# Mutational analysis of a nanobody designed against KHG/KDPG aldolase

The target is KHG/KDPG aldolase from Escherichia coli.

Target sequence: MKNWKTSAESILTTGPVVPVIVVKKLEHAVPMAKALVAGGVRVLEVTLRTECAVDAIRAIAKEVPEAIVGAGTVLNPQQLAEVTEAGAQFAISPGLTEPLLKAATEGTIPLIPGISTVSELMLGMDYGLKEFKFFPAEANGGVKALQAIAGPFSQVRFCPTGGISPANYRDYLALKSVLCIGGSWLVPADALEAGDYDRITKLAREAVEGAKL

Starting nanobody, numbered sequentially along the chain: EVQLLESGGGEVQPGGSLRLSCAASGFTFSDAVMSWYRQAPGKQREWVSTINSVGFTRYAESVKGRFTISRDNAKNTLYLQMSSLRAEDTAVYYCAALAQKGLRGRGSYSELIDYWGQGTLVTVKP

The predicted pose of the binder on its target:
Amino acid sequence: MKNWKTSAESILTTGPVVPVIVVKKLEHAVPMAKALVAGGVRVLEVTLRTECAVDAIRAIAKEVPEAIVGAGTVLNPQQLAEVTEAGAQFAISPGLTEPLLKAATEGTIPLIPGISTVSELMLGMDYGLKEFKFFPAEANGGVKALQAIAGPFSQVRFCPTGGISPANYRDYLALKSVLCIGGSWLVPADALEAGDYDRITKLAREAVEGAKL
Amino acid sequence: EVQLLESGGGEVQPGGSLRLSCAASGFTFSDAVMSWYRQAPGKQREWVSTINSVGFTRYAESVKGRFTISRDNAKNTLYLQMSSLRAEDTAVYYCAALAQKGLRGRGSYSELIDYWGQGTLVTVKP
């Protein structure tokens, strides 16, 4: 995409795991981002599920330059514009619509939309996209389903998300079509509430090192 | 042995242009967060611009619209294109890297360390 400041591929190849994050209190955003980076996880997906989410993205973008912060749960062009203004370097959507795809092609940051079916994938490809979330990964049949979908599309790459854990994420990473996976276990809600950032760092380090096995 | 070697400084008239370069070695350049800082006589070192590993750029308000940071990962080189230079831009300009220690591969865990160059002087004549 000519207008994008970065490519979706360069973001998704930064590391093996992209944490999917819910920030309930703004004060947690920066120390949580620093903890993830300390563990080797630099690509952060902050979902728009809380009122402070956009402010959290802004704070991380400003105060944690080593993080590659983006927005998750981007549902429409207005939200895409809002997170772009806040400093998000990428946007994630659970699905795709033509209004959102059009806005992304005219915007300055990559969109990585979710797909569950070949038809959704083909629609995203019509807009020039080559990188997608496979979402929800486990509910849609997991590794076998993704492998079947990916077969006809040798140039397309995926970030499977949904139901992925330490027990199964290496199975997804073994697929040639997979650049990284999305998971939520790196930022447990109880660790955030307790301010236990050392635990977050440890979980991130384990995920990065475990991906090499 | 990490090295950051700045070049391209010199004297310039107000309104002029200069291009600074920073040749880097001893770490995986493509994974690093690269920055320019500057220090005017008698002042603290101040942040100028940053470009991260995926090419996303940020600028201090004082240089926005006049300076352009870029990187060439094939040449392990960071650049700062400066235009519309003013007397207040006179400073020693430093290349800085926030990088993993050594020559580790993509996705590897490693401690992130700040590295600094020796600086290059830019003088904008009154």

Every structure and outcome here reflects a computed view of the interface, not a laboratory measurement.

Step 1. Gly107Ile, in CDR3 of the binder, is predicted to be unfavorable for binding. Gly107 only grazes target Thr14, Gly15, Pro16, Val208 and Lys212, and with isoleucine the binder cannot be placed reliably. A bulky, branched side chain may crowd this spot or restrict a loop shape that glycine allows. The starting sequence remains the working design.

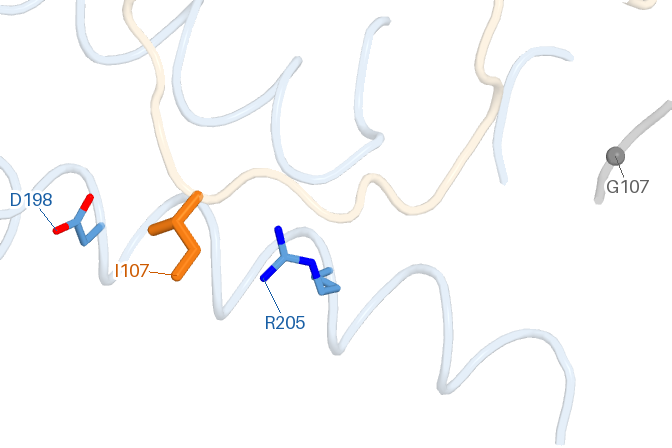
Gly107Ile with target Asp198 and Arg205, the old binder laid onto the new pose; in close-ups the old side chain is gray, the new one orange and target residues blue. The close-ups each come from a single predicted structure, whose polar contacts are dashed; the text follows the consensus of the predictions, so the two can differ.

Step 2. Following Ser108Tyr in CDR3, the binder is expected to bind the target less tightly. Ser108 makes only glancing contact with target Val208 and Lys212, and the mutant has no well-defined pose. A large aromatic ring may fit poorly at this edge of the interface, and the serine is kept.

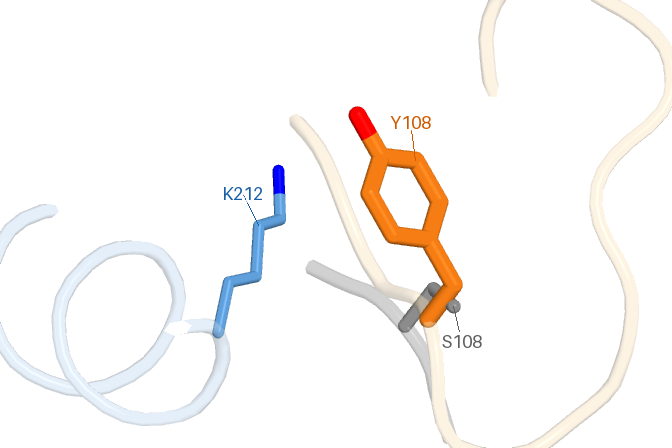
Ser108Tyr with target Lys212, the old binder overlaid on the new pose.

Step 3. Calculations indicate that Val54Ile and Thr57Ile in CDR2, with Ser108Arg in CDR3, disfavor complex formation. Binder Val54 nestles against target Thr6, Ser10, Ile11 and Ile68, whereas Thr57 has no lasting contact and Ser108 is peripheral. The placement of the mutant is uncertain. Isoleucine may overfill the valine's site, or arginine may be too large at position 108, but the effects cannot be separated. None is retained.

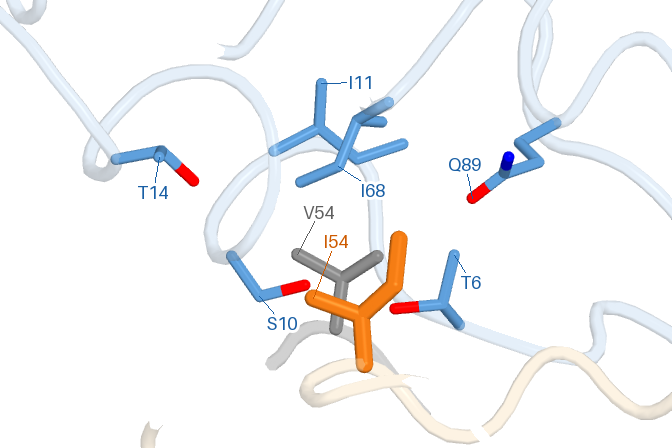
Val54Ile with target Thr6, Ser10, Ile11, Thr14, Ile68 and Gln89.

Step 4. If Tyr109Asp is made in CDR3, predicted binding stays about the same. Tyr109 lies against target Gly39, Gly40 and Arg205, and hydrogen-bonds to Arg205 and the backbone of Ala38. The short, charged aspartate keeps no steady contact, and the binder adopts a different pose, which may compensate for the loss. The working design keeps tyrosine.

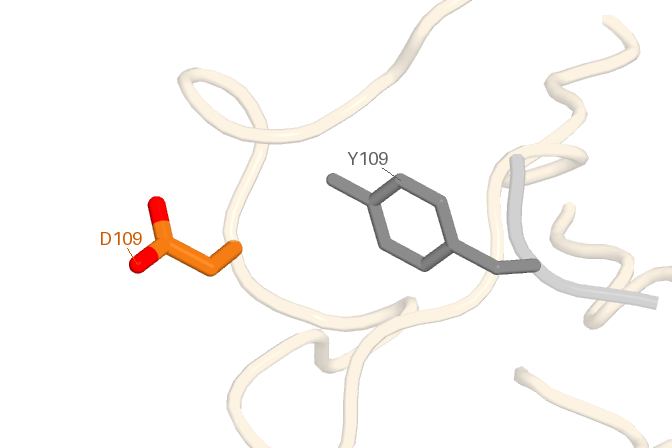
Tyr109Asp, the old binder overlaid on the new pose, with no target residue near enough to draw.

Step 5. The CDR3 pair Arg106Asn and Tyr109Leu is computed to be unfavorable for binding. Binder Arg106 rests on target Thr13 and hydrogen-bonds to its backbone, and the mutant lacks a dependable pose. Asparagine has less reach than arginine, and leucine cannot form the side-chain hydrogen bonds of tyrosine. Since step 4 tolerates the loss of tyrosine, that loss alone is an unlikely explanation. Both mutations are dropped.

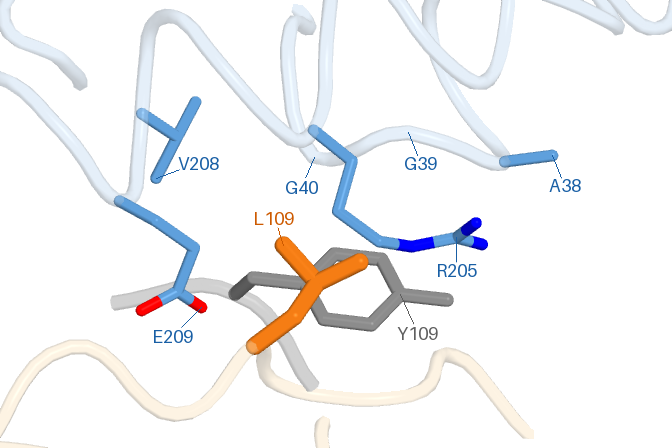
Tyr109Leu with target Ala38, Gly39, Gly40, Arg205, Val208 and Glu209.

Step 6. After Phe56Ser in CDR2 and Tyr109Asn in CDR3, the binder is predicted to hold the target less tightly. The Phe56 ring leans on target Lys5 and Gln89, and with both aromatics exchanged for small polar residues, no convincing pose emerges. Position 109 accepts the similarly sized aspartate, so lost packing at position 56 is the likelier cause, although it is not tested alone. The working design is unchanged.

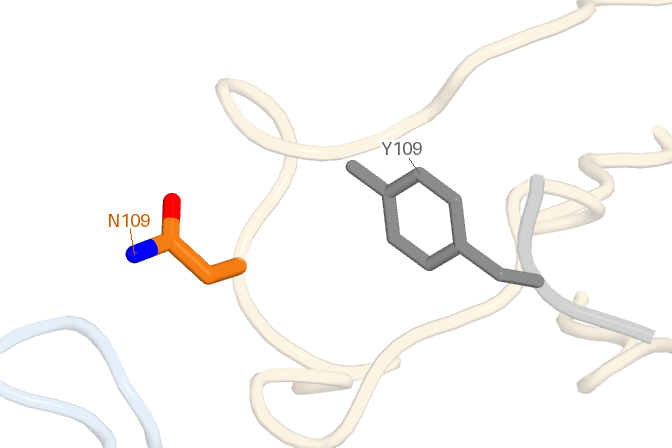
Tyr109Asn, the old binder overlaid on the new pose, with no target residue in drawing range.

Step 7. The calculations show Leu98Lys with Glu111Lys, both in CDR3, disfavoring complex formation. Binder Leu98 sits against target Glu66, while Glu111 has no regular partner on the target. Lysine might seem a natural match for Glu66, yet the modelled complex becomes unreliable. Lost nonpolar packing, or extra positive charge in an already basic loop, could be responsible. Neither mutation is kept.

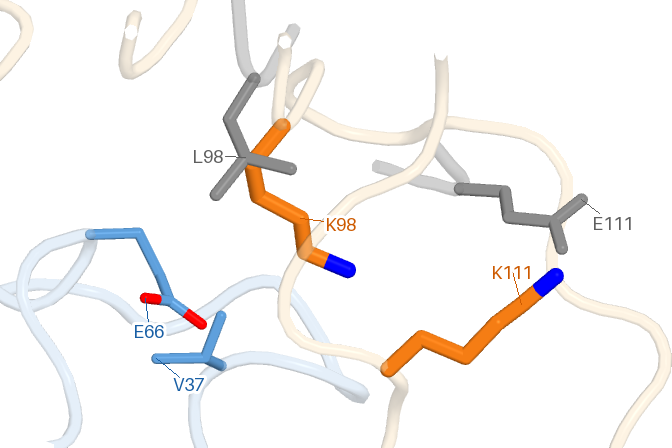
Leu98Lys and Glu111Lys with target Val37 and Glu66.

Step 8. When Leu103Gly is made in CDR3, predicted binding goes down. Leu103 does not consistently touch the target, so contacts do not explain why the mutant loses a clear pose. Glycine may loosen the loop or remove packing within the binder. Leucine stays.

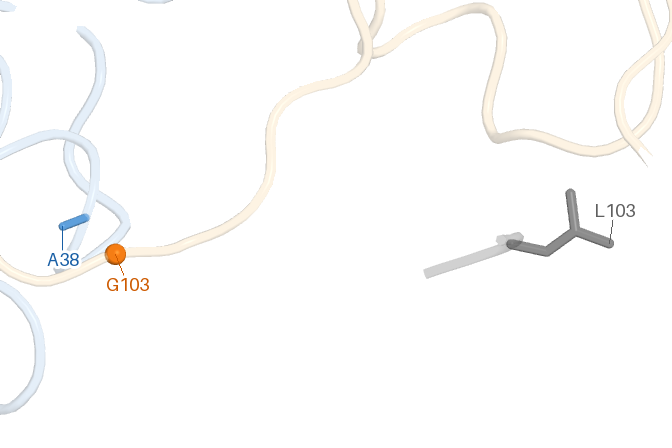
Leu103Gly with target Ala38, the old binder overlaid on the new pose.

Step 9. Tyr109His in CDR3 is predicted to be roughly neutral for binding. Histidine gives up the tyrosine's contacts with target Ala38, Gly39, Gly40 and Arg205, and binder Arg106 releases target Thr13. In CDR2, however, Phe56 gains packing against target Gly87, and Arg58 meets target Lys62 and hydrogen-bonds to its backbone. These gains may offset the CDR3 losses. The mutation is not adopted.

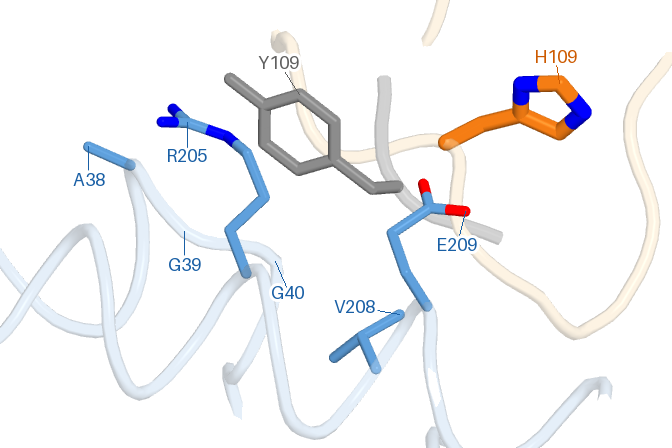
Tyr109His with target Ala38, Gly39, Gly40, Arg205, Val208 and Glu209.

Step 10. Following Gln100Gly and Ser108Tyr in CDR3, weaker binding is expected. Binder Gln100 has no persistent target contact, Ser108 merely brushes target Val208 and Lys212, and the mutant cannot be positioned with confidence. Ser108Tyr is unfavorable by itself in step 2 and may account for the result, which therefore says little about position 100. Both are discarded.

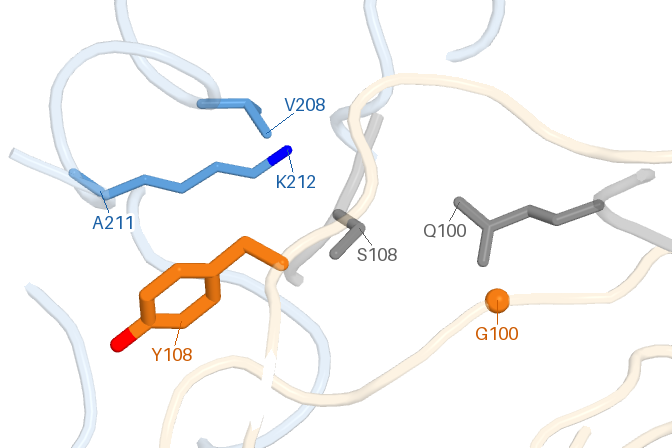
Ser108Tyr and Gln100Gly with target Val208, Ala211 and Lys212.

Step 11. Calculations indicate that Val54Ser in CDR2 disfavors complex formation. Valine fits among target Thr6, Ser10, Ile11 and Ile68, whereas the serine variant finds no settled pose. The two isoleucines offer a nonpolar surface that a smaller, polar side chain probably covers poorly. This single mutation points to Val54 as an anchor, and the valine is retained.

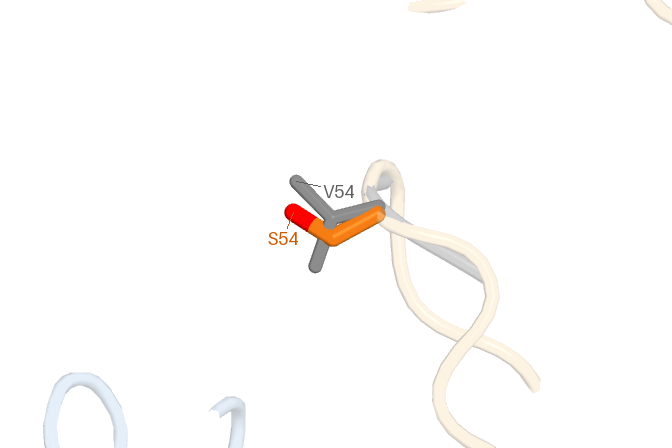
Val54Ser, the old binder overlaid on the new pose, with no target residue close enough to show.

Step 12. If Arg58Phe is made in CDR2 with Gln100Tyr and Ser110Thr in CDR3, predicted binding goes up. Binder Arg58 only skims target Ala61, Lys62 and Pro65, but Phe58 packs against Pro65, a common pairing of aromatic and proline rings. Positions 100 and 110 previously lack stable contacts; now Tyr100 lies against target Arg42, and Thr110 lightly touches target Val208 and Lys212. The pose shifts, separating binder Arg106 from target Thr13 and binder Tyr109 from target Gly39. The new aromatic packing plausibly outweighs these losses, though no mutation can be credited individually. All three enter the working design.

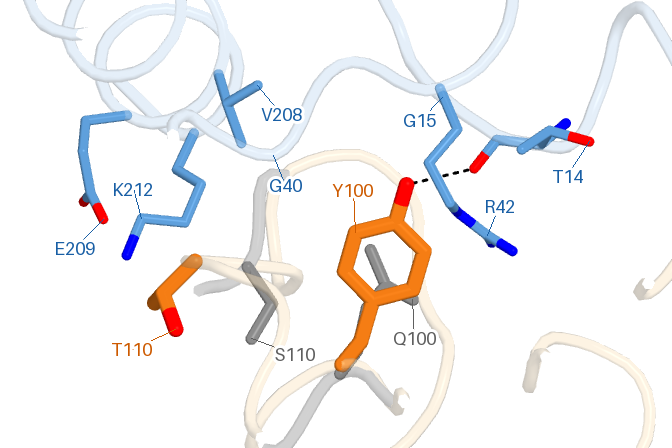
Gln100Tyr and Ser110Thr with target residues including Gly40, Arg42, Val208 and Lys212, the old binder overlaid on the new pose.

Step 13. Arg106Tyr with Leu112Glu, both in CDR3, is predicted to be strongly unfavorable for binding. In the working design, Arg106 now hydrogen-bonds to the backbone of target Val178, and Leu112 presses against target Val37 and Arg42. The mutant has no trustworthy pose. Glutamate could in principle pair with Arg42, but it would also put a charge beside nonpolar Val37, and tyrosine may not reproduce the arginine's hydrogen bond. The pair is rejected.

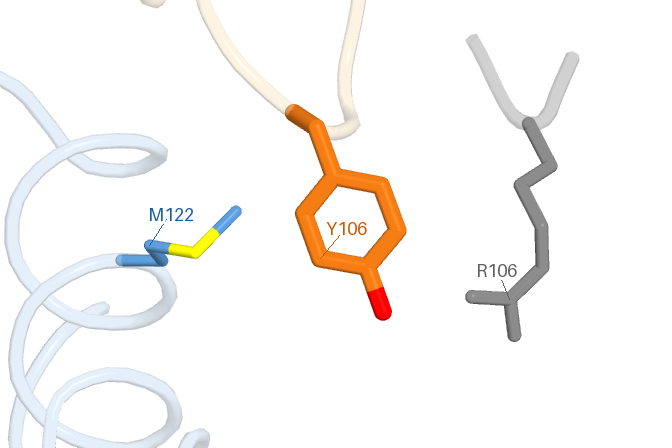
Arg106Tyr with target Met122, the old binder overlaid on the new pose.

Step 14. After Phe56Gln in CDR2 and Gly107Trp in CDR3, the binder is expected to bind far less tightly. Phe56 contacts target Lys5, Thr6, Gln89 and Ile109, while binder Gly107 just reaches target Ala211 and Lys212. The mutant's pose is unresolved. Removing the ring echoes step 6 and enlarging the glycine echoes step 1, so either or both may contribute. Neither is carried forward.

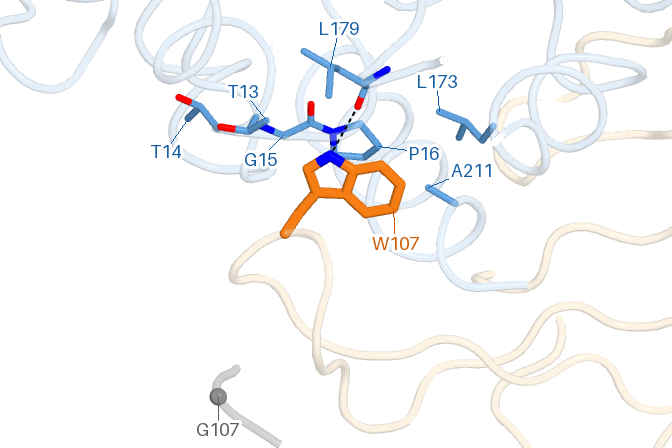
Gly107Trp with target Thr13 to Pro16, Leu173, Leu179 and Ala211, the old binder overlaid on the new pose.

Step 15. In the calculations, Asn52Trp and Phe56Asn in CDR2 strongly disfavor complex formation. Binder Asn52 hydrogen-bonds to target Gln89, against which Phe56 also packs, and replacing both leaves no reliable pose. Tryptophan is probably too large to stand in for the small amide, and asparagine lacks the broad surface of phenylalanine. Their separate effects are unknown, and the working design stands.

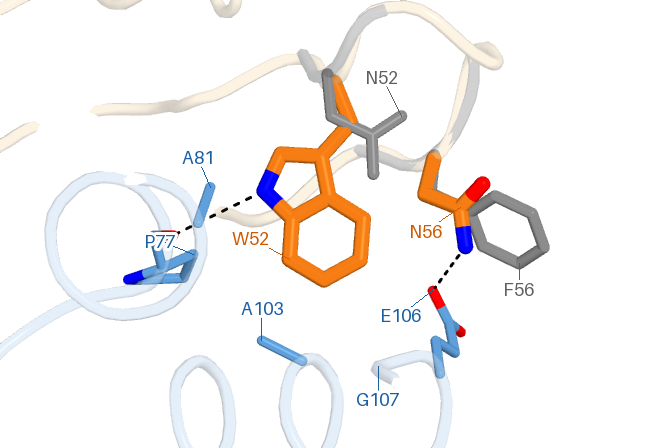
Asn52Trp and Phe56Asn with target Pro77, Ala81, Ala103, Glu106 and Gly107, the old binder overlaid on the new pose.

Step 16. When Gly102Glu and Asp114Ser are made in CDR3, computed binding goes up. Neither position holds a target contact before or after, so the contacts do not explain the gain. Moving a negative charge along the loop and replacing a flexible glycine might favor the bound conformation, but this is conjecture. Both mutations join the working design.

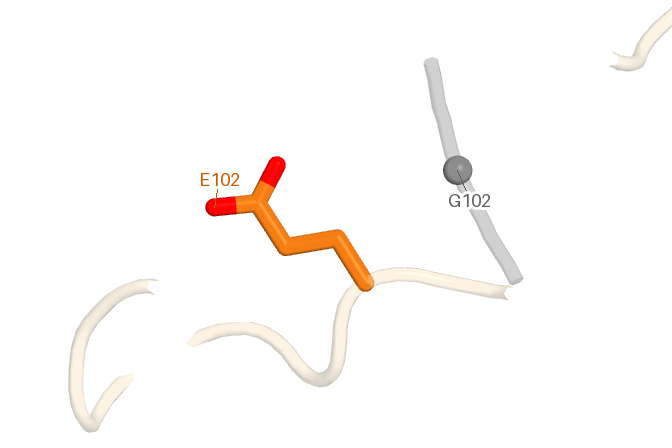
Gly102Glu, the old binder overlaid on the new pose, with no target residue near enough to draw.

Step 17. Gly55Gln in CDR2 is predicted to be slightly favorable for binding. Gly55, between binder Val54 and Phe56, has no consistent target contact, whereas the longer glutamine just reaches target Lys5. A polar amide is a reasonable neighbor for lysine, and so light a contact is in keeping with a small gain. The mutation is carried forward.

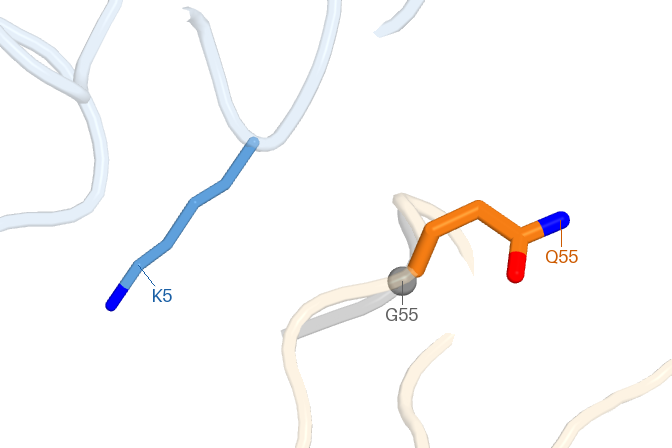
Gly55Gln with target Lys5.

Step 18. Following Tyr100Phe and Lys101Arg in CDR3, the binder is expected to bind about as tightly as the working design. Tyr100 hydrogen-bonds to the backbone of target Val37 and rests on Gly40 and Arg42. Phe100 loses that bond but packs against Val37 and Arg42, and position 101 has no lasting contact either way. Elsewhere, binder Val33 moves from target Glu66 to Pro65, binder Leu98 leaves Glu66, and binder Ser53 loses its hydrogen bond to target Arg42. Binder Arg106 gains packing and a backbone hydrogen bond with target Lys212. The ring at position 100 may matter more than its hydroxyl, although these rearrangements blur the comparison. The pair is not adopted.

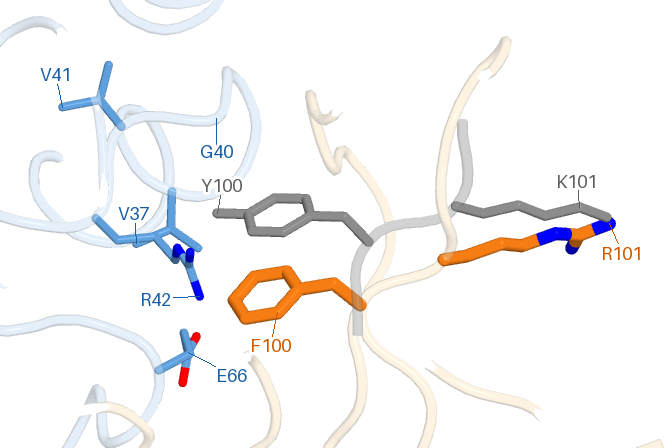
Tyr100Phe and Lys101Arg with target Val37, Gly40, Val41, Arg42 and Glu66.

The best design overall is the working design from step 17, which carries Gly55Gln, Arg58Phe, Gln100Tyr, Gly102Glu, Ser110Thr and Asp114Ser. Its predicted binding is far better than that of the starting nanobody, and its interface is modelled with moderate confidence.

Final sequence: EVQLLESGGGEVQPGGSLRLSCAASGFTFSDAVMSWYRQAPGKQREWVSTINSVQFTFYAESVKGRFTISRDNAKNTLYLQMSSLRAEDTAVYYCAALAYKELRGRGSYTELISYWGQGTLVTVKP

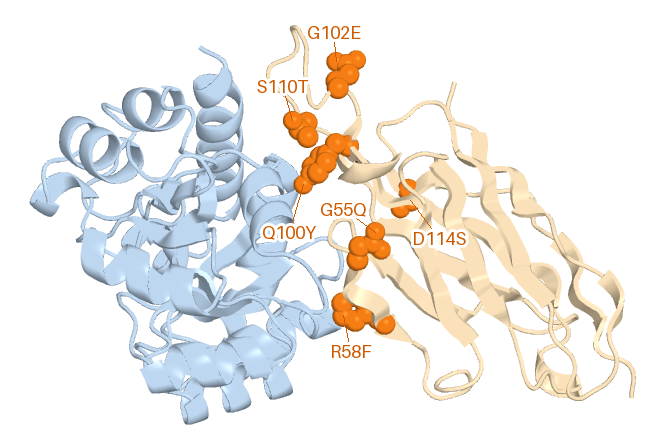
The whole final complex, with the target in pale blue, the binder in pale orange and side chains that differ from the start as orange spheres.

For this target, the predictions favor a binder whose CDR2 combines close packing with small polar residues. Position 54 suits a compact nonpolar side chain: valine covers target Ser10, Ile11 and Ile68 and makes a backbone hydrogen bond to Thr6. Position 56 appears to suit an aromatic ring against target Lys5, Gln89 and Ile109. Binder Asn52 and Ser53 supply hydrogen bonds to target Gln89 and Arg42, respectively.

The rest of the modelled interface centers on target Arg42 and Glu66. Arg42 takes a salt bridge from binder Asp31 in CDR1 and packing from an aromatic residue at position 100, where tyrosine and phenylalanine both seem acceptable. Glu66 is met by the nonpolar binder residues Val33, Leu98 and Leu112. The predictions also favor binder Phe58 and Thr110 in combination with Tyr100, the pair Glu102 and Ser114, and, slightly, Gln55, although of these only Tyr100 is a main contact in the final complex. Binder Tyr109 is replaceable by aspartate or histidine in the starting design, despite its extensive contacts there.

The predictions argue against serine at binder position 54, glycine at 103 and bulky residues at 107 or 108. With less certainty, because these mutations are tested only in combination, they also disfavor polar replacements for Phe56, tryptophan at 52, substitution of Arg106, and charged residues in place of Leu98 or Leu112, even where an opposite charge lies nearby on the target.